Ranking minibinder variants against Modifier of suppressor tRNAs

The target is Modifier of suppressor tRNAs: MTNVDKSHIRYLFSLVDDFLQDIKPKYIGKEVRLTHTRGYYKHIIEDVILRKGELCFKVCNYLEDGTYAGSQMVHDDKIIWMNIE

The starting binder is: DKKLIRIDNEIVSALIKFIIRLARKIGEFGRKIMTKYLTKLLGFSENLIENGPPEIVKPMIEAKEIIERNIQ

Co-folded model of the target and the binder:
């Protein structure tokens, strides 16, 4: 492994981190719908991560009264974006 | 060397894919982030084309072409 190869990998991981930091503020706290649920819960995005080359969201579920009802990791194509911006 | 080239190509390809998918889901904000990060990846790809091992040149030319098409 050359010094150039290690430097390039480090730079690419730095880009991933910077990219995630830039996009998180527009996603965290957003209410969404999911393709695989019937709207039983309120779904709020809590985190955005890059997992095995896929963009994934940590989605927290809440009952109508605001009680936390667990979380799930969902692929970006499972999210139905509400036009609330 | 071949393992390292594959890792670099996979990471670059994943980032290009995610940046483009983001732009498709979020209008103006997505386009702004897409331009920012695709420009950075363009510079990275150009540097590897010029200065990297010969085996990485073809994948990086392909990445550059995809990036340039989406920045336009």
């Amino acid at each position: 492994m050359t010094n150039v190869d290690k430097s390039h990998i480090r730079y690419l991981f730095s880009l991933v981190d910077d990219f995630l930091q830039d996009i998180k503020p527009k996603y965290i706290g957003k209410e969404v719908r999911l393709t695989h649920t019937r709207g039983y819960y309120k779904h709020i995005i809590e985190d955005v991560i890059l997992r095995k080359g896929e963009l994934c969201f940590k989605v927290c579920n809440y009952l109508e009264d605001g009680t936390y009802a667990g979380s799930q990791m969902v692929h970006d194509d499972k999210i139905i974006w509400m036009n609330i911006e | 060397d071949k393992k390292l080239i594959r890792i670099d190509n996979e990471i670059v390809s994943a980032l290009i894919k995610f940046i483009i998918r983001l732009a498709r889901k979020i209008g103006e904000f997505g386009r702004k982030i897409m331009t920012k990060y695709l420009t950075k990846l363009l510079g990275f790809s150009e540097n590897l084309i010029e200065n990297g091992p010969p085996e990485i040149v073809k994948p990086m030319i392909e990445a550059k072409e995809i990036i340039e098409r989406n920045i336009q």

Nothing here is measured in a lab: the structures are predicted, and a computed score decides each outcome.

What happens when the starting binder takes K25N and L48S? Its Lys25, on helix 1, rests against target Asp76 and Trp81, and its Leu48, on helix 2, meets target His8.

Prediction: The variant scores below the start, which remains the running best. The model cannot place it reliably on the target. Shorter polar side chains may give up useful packing at both sites, though either mutation could be responsible.

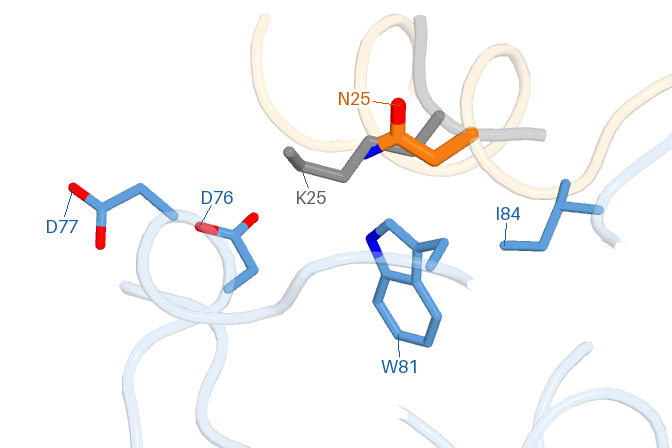
K25N, with the old side chain in gray, the new one in orange, and target Asp76, Asp77, Trp81 and Ile84 in blue. Only one of the repeated predictions is pictured each time, with dashes for its possible hydrogen bonds; the discussion ignores those that don't recur across predictions.

How do L15E and N47W fare together? Binder Leu15, on helix 1, lies against target Val16, while binder Asn47, on helix 2, only grazes target His8.

Prediction: The pair is disfavored by the calculation and dropped. No dependable binding arrangement emerges. A plausible cause is the cost of burying a charged glutamate against a hydrophobic surface, although the bulky tryptophan may contribute.

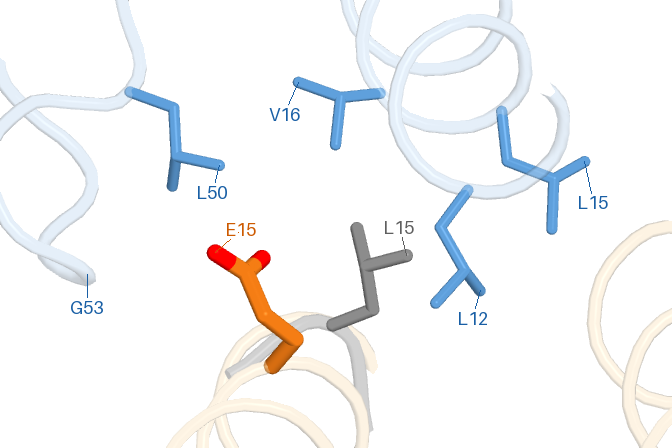
L15E laid onto the earlier design's pose, near target Leu12, Leu15 and Val16.

What does R21K do alone? Arg21, on the binder's helix 1, forms salt bridges with target Glu54 and Asp76.

Prediction: The variant scores about level with the running best and is not kept. Lysine retains the bridge to target Asp76, so either positive side chain appears to serve beside this acidic patch.

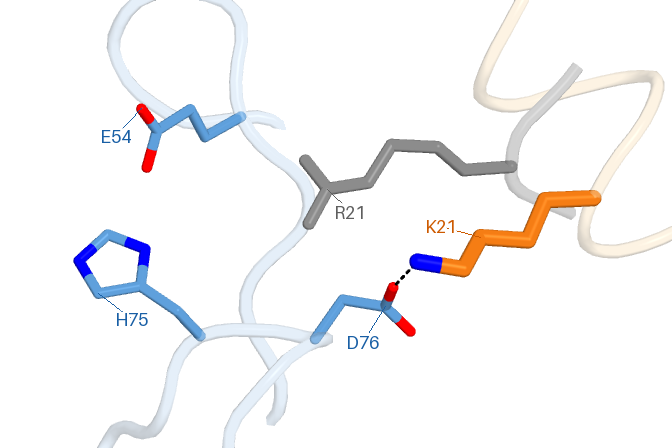
R21K beside target Glu54, His75 and Asp76.

What follows from D8V and A14S, both on helix 1? Binder Asp8 makes only glancing contact with target His8, Ile9 and Leu12, as binder Ala14 does with target Gly53.

Prediction: Superior by the score, this variant becomes the running best. Binder Val8 settles against target Val4 and Leu12, while binder Ser14 still only skims target Gly53. The binder's Leu4 and Ile5 also reach target Val4, and its Asn51 gains a backbone hydrogen bond with target Thr2. Replacing a charge with a nonpolar group probably suits this greasy patch, but the mutations are not tested apart.

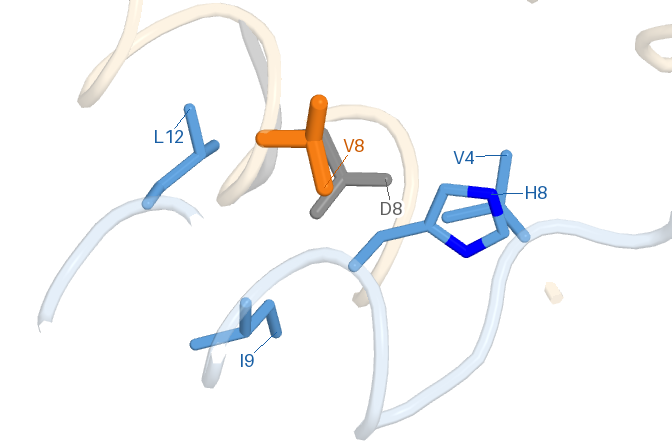
D8V among target Val4, His8, Ile9 and Leu12.

How does the binder respond to I19A? Its Ile19, on helix 1, sits against the ring of target Phe19.

Prediction: The score hardly moves, and the running best stands. Alanine scarcely reaches the ring, but binder Leu15 trades target Val16 for target Leu15 and Phe19, which may make up for the lost contact.

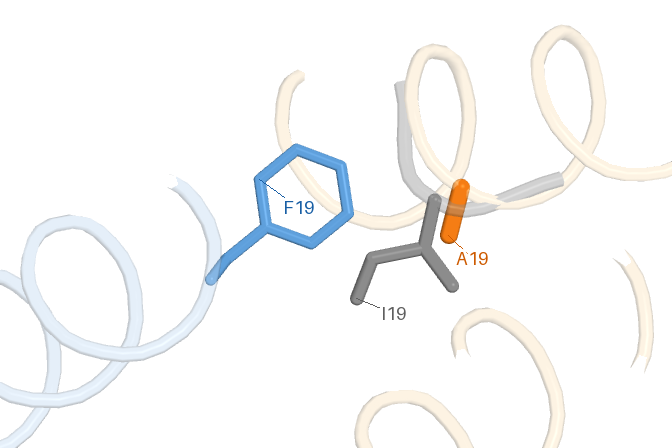
I19A next to target Phe19.

What is the effect of I5M with L41E? Binder Ile5, on helix 1, touches target Val4, and binder Leu41, on helix 2, covers target Leu15.

Prediction: The variant scores far below the running best and is set aside. Its position on the target is too uncertain to read contacts from. Methionine stays hydrophobic, so the likelier cause is the glutamate, whose charge a target leucine cannot balance.

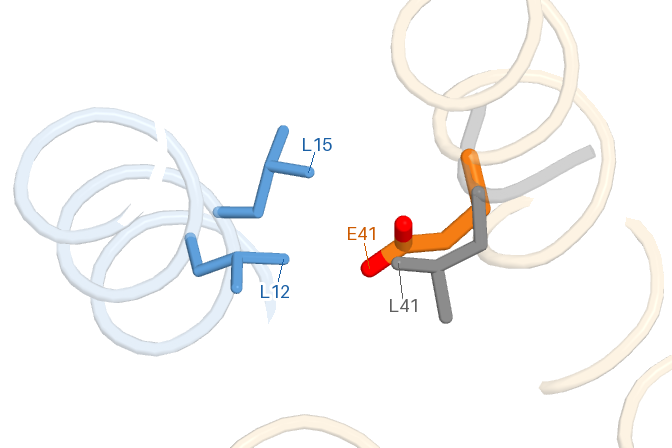
L41E near target Leu12 and Leu15.

Where do I5Q and S14A leave the design? On helix 1, binder Ile5 contacts target Val4, and binder Ser14, here returned to alanine, brushes target Gly53.

Prediction: The calculation has no real preference, so neither mutation is kept. Glutamine still lies against target Val4, and alanine stays near target Gly53. That the serine can go at little apparent cost suggests D8V mattered more in the earlier pair.

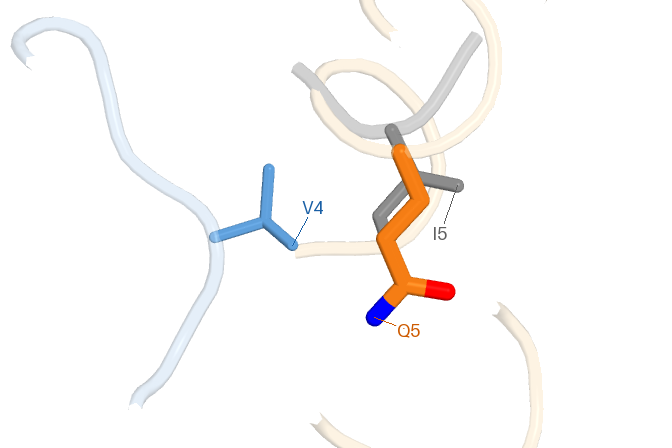
I5Q beside target Val4.

What comes of combining F18A and R21K on helix 1? Binder Phe18 presses against target Leu50, Gly53, Glu54 and Leu55, and binder Arg21 pairs with target Asp76.

Prediction: The combination is favored by the calculation and carried forward. Alanine only lightly touches target Phe19, Leu50 and Leu55, while lysine keeps the salt bridge and leans on target Leu55. Binder Leu15 gains contact with target Leu15, and binder Leu22 adds contact with target Phe57 and a backbone hydrogen bond to target Tyr27. Since R21K alone was neutral in the starting binder, removing the large ring may be what helps, perhaps by letting the helix seat differently.

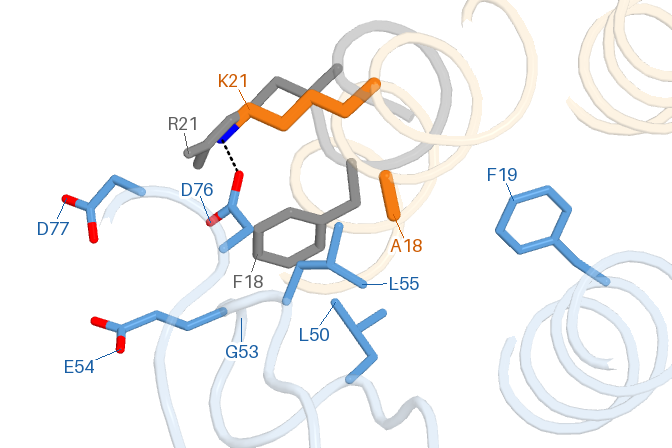
F18A and R21K with target Phe19, Leu50, Glu54, Leu55 and Asp76.

How does P53F compare with the running best? Pro53, in a binder loop, rests on target Val4.

Prediction: It is inferior by the score, and proline stays. Phenylalanine still meets target Val4, but farther away binder Leu22 loses its contact with target Ile23 and its hydrogen bond to target Tyr27, even as new salt bridges appear. Proline's rigidity may help position the binder; the local contacts do not explain the drop.

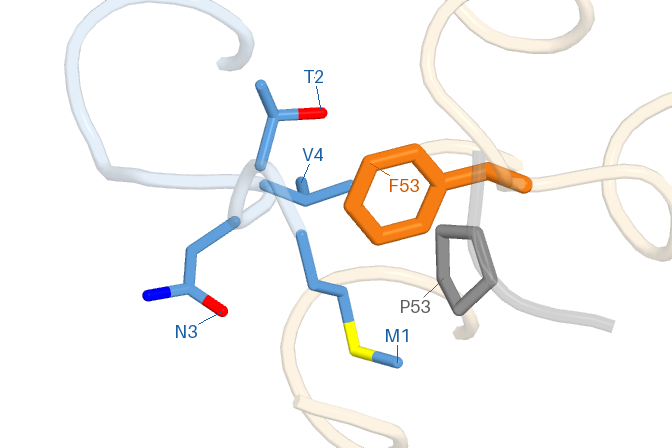
P53F near target Met1, Thr2, Asn3 and Val4.

What does I26Q change? Ile26, late in the binder's helix 1, lies against target Ile23, Lys26 and Tyr27.

Prediction: The variant scores above the running best and replaces it. Glutamine exchanges that packing for a hydrogen bond to target Tyr27, so an amide seems to suit this partly polar spot. Shifts elsewhere may also count: binder Ser14 meets target Lys52, binder Lys17 meets target Gly53, and binder Lys21 switches from target Asp76 to Glu54.

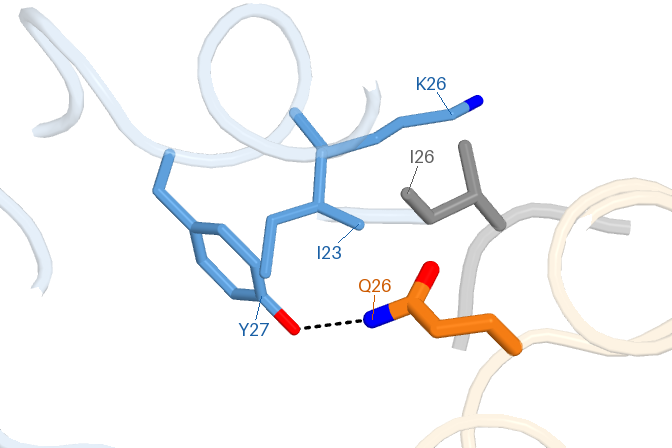
I26Q with target Ile23, Lys26 and Tyr27.

What if helix 2 takes I33V and Y37V? Binder Ile33 touches target Phe19, Asp22 and Ile23. Binder Tyr37 lies across target Asp18, Phe19 and Asp22, hydrogen bonding to the last and to the backbone of the first two.

Prediction: The calculation disfavors this variant, and it is discarded. Binder Val33 keeps the same partners, whereas binder Val37 retains only target Phe19. The lost reach and hydrogen bonds of the tyrosine are the probable cause, though Y37V is not tested alone.

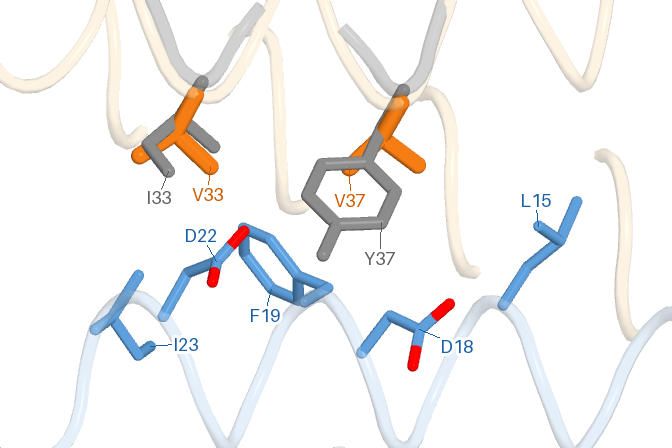
Y37V and I33V facing target Asp18, Phe19, Asp22 and Ile23.

How does K36L turn out? Lys36, on the binder's helix 2, makes a salt bridge with target Asp22.

Prediction: The result is about even by the score, and lysine is retained. Leucine hardly reaches target Asp22. The bridge seems to add little, as is common for charge pairs exposed to water.

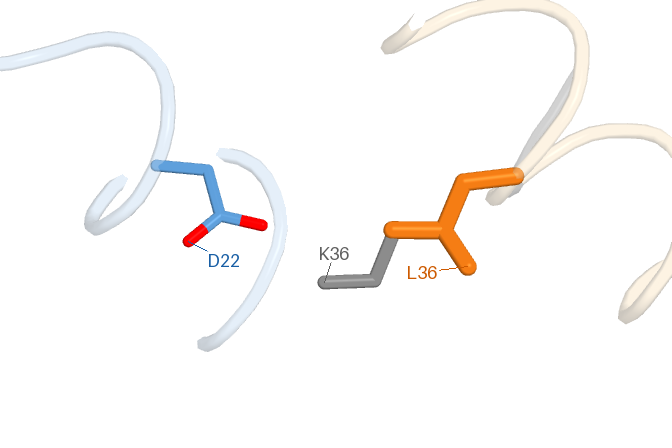
K36L beside target Asp22.

What do S14N and R24K do on helix 1? Binder Ser14 touches target Lys52 and hydrogen bonds to the backbone of target Gly53, while binder Arg24 has no consistent partner on the target.

Prediction: The variant roughly ties with the running best and is not adopted. Asparagine rests against target Lys52 and Gly53 without the hydrogen bond, and the new lysine finds no steady partner either. This target loop appears to accept several small side chains.

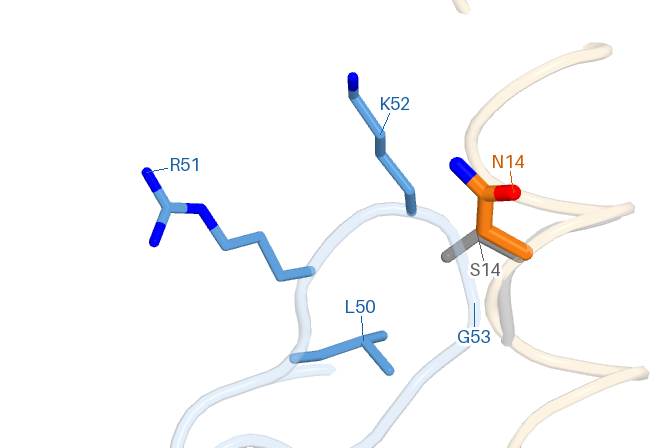
S14N along target Leu50, Arg51, Lys52 and Gly53.

What results from N51Y? Binder Asn51, at the end of helix 2, shares a backbone-to-backbone hydrogen bond with target Thr2.

Prediction: The score is essentially unchanged, as is the running best. Tyrosine makes the same bond, presumably because a main-chain interaction depends little on the side chain.

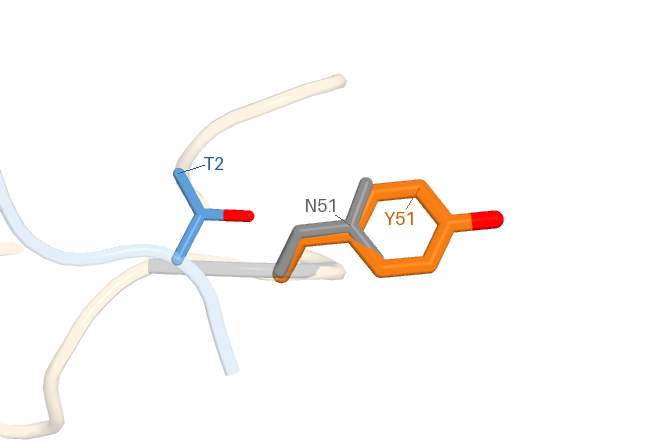
N51Y next to target Thr2.

How do V8S and I11V affect the design? Both lie on helix 1, where binder Val8 contacts target Leu12 and binder Ile11 contacts target Leu12 and Phe13.

Prediction: The pair is far inferior by the score and is dropped. Binder Val11 keeps both partners, but serine only grazes target Val4, Ile9 and Leu12. Binder Leu4 also loses target Ile9, and binder Pro53 loses target Val4. A small polar group in this hydrophobic patch probably loosens the surrounding packing, and I11V may add to the loss.

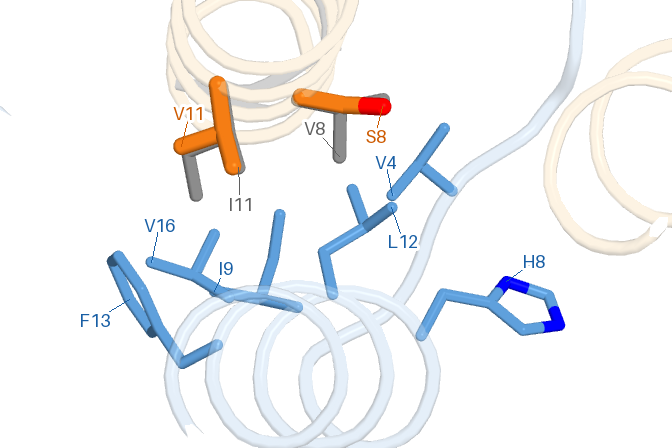
I11V and V8S among target Val4, Ile9, Leu12 and Phe13.

What happens with D1S and I19A together? Binder Asp1, at the chain's tip, just brushes target Val4, and binder Ile19, on helix 1, still sits against target Phe19.

Prediction: This variant scores above the running best and takes its place. Both new residues touch those partners only faintly. Binder Ala18 now meets target Phe19, while binder Leu15 loses target Val16 and binder Ile33 loses target Ile23. I19A was neutral when the binder still had Phe18, so adjacent alanines may fit the target's ring better, but a contribution from D1S cannot be excluded.

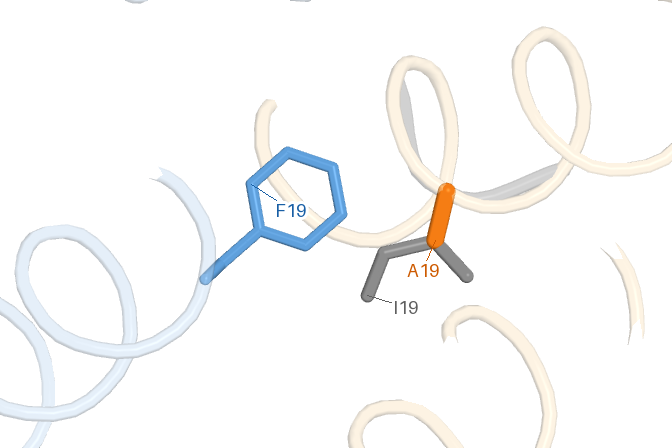
I19A facing target Phe19.

Where do V8I and V57R rank? Binder Val8, on helix 1, touches target Leu12, and binder Val57, on helix 3, makes no lasting target contact.

Prediction: They score on a par with the running best and are not kept. Isoleucine spreads over target Val4, His8, Ile9 and Leu12, while arginine gains no regular partner. Valine apparently supplies enough hydrophobic surface already.

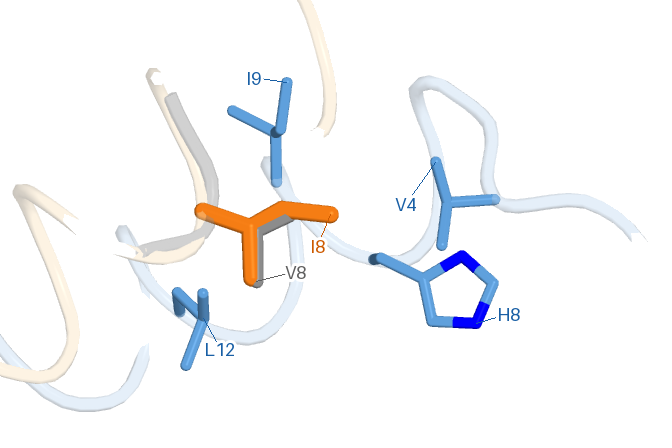
V8I among target Val4, His8, Ile9 and Leu12.

What about V8A with G52A? Binder Val8 rests on target Leu12, and Gly52, in a binder loop, skims target Met1 and Thr2.

Prediction: The variant is disfavored by the calculation, and the running best holds. Binder Ala8 makes only faint contact with target Val4, Ile9 and Leu12, as binder Ala52 does with target Asn3. The backbone bond to target Thr2 disappears, and binder Pro53 leaves target Val4. Alanine may be too small to replace the valine, the loop may need glycine's flexibility, or both.

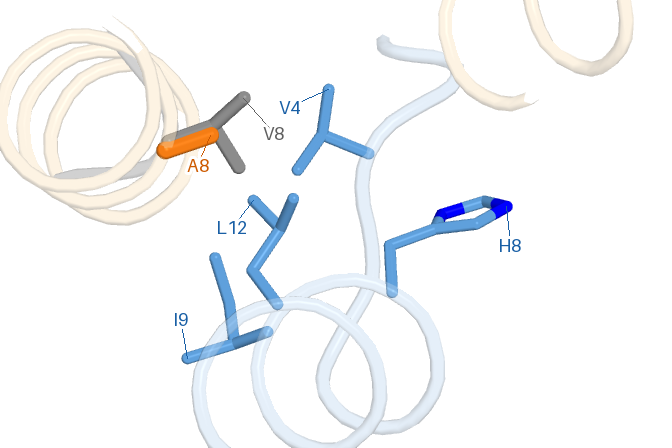
V8A with target Val4, His8, Ile9 and Leu12.

The best design overall carries D1S, D8V, A14S, F18A, I19A, R21K and I26Q. It scores far above the start, and its interface is predicted with confidence.

Its sequence is: SKKLIRIVNEIVSSLIKAAIKLARKQGEFGRKIMTKYLTKLLGFSENLIENGPPEIVKPMIEAKEIIERNIQ

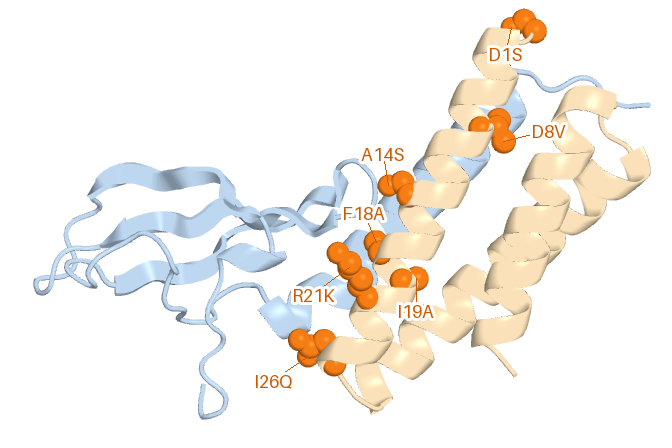
The whole final complex, with the target in pale blue, the binder in pale orange, and side chains that differ from the start as orange spheres.

Against this target, the predictions favor a hydrophobic face spread over two binder helices. On helix 1, binder Leu4, Val8, Ile11, Val12, Leu15 and Leu22 cover a strip running from target Val4 through Leu12 and Phe19 to Tyr27. On helix 2, binder Phe29, Ile33, Leu41, Phe44 and Leu48 extend that cover. Binder position 8 does best with valine or isoleucine. Variants with aspartate, serine or alanine there, or glutamate at binder position 15 or 41, rank lower, although each comparison includes a second mutation.

Near target Phe19, the calculation favors small residues at binder positions 18 and 19, along with a tyrosine at 37 that can both pack and hydrogen bond. It prefers glutamine at binder position 26, facing target Tyr27, and accepts lysine or arginine at 21, beside target Glu54 and Asp76. It also favors keeping the binder's Gly52 and Pro53 loop, and avoiding short polar replacements for its Lys25 and Leu48 together. Binder positions 14, 24, 36, 51 and 57 tolerate the substitutions tried and look like the freest places to vary.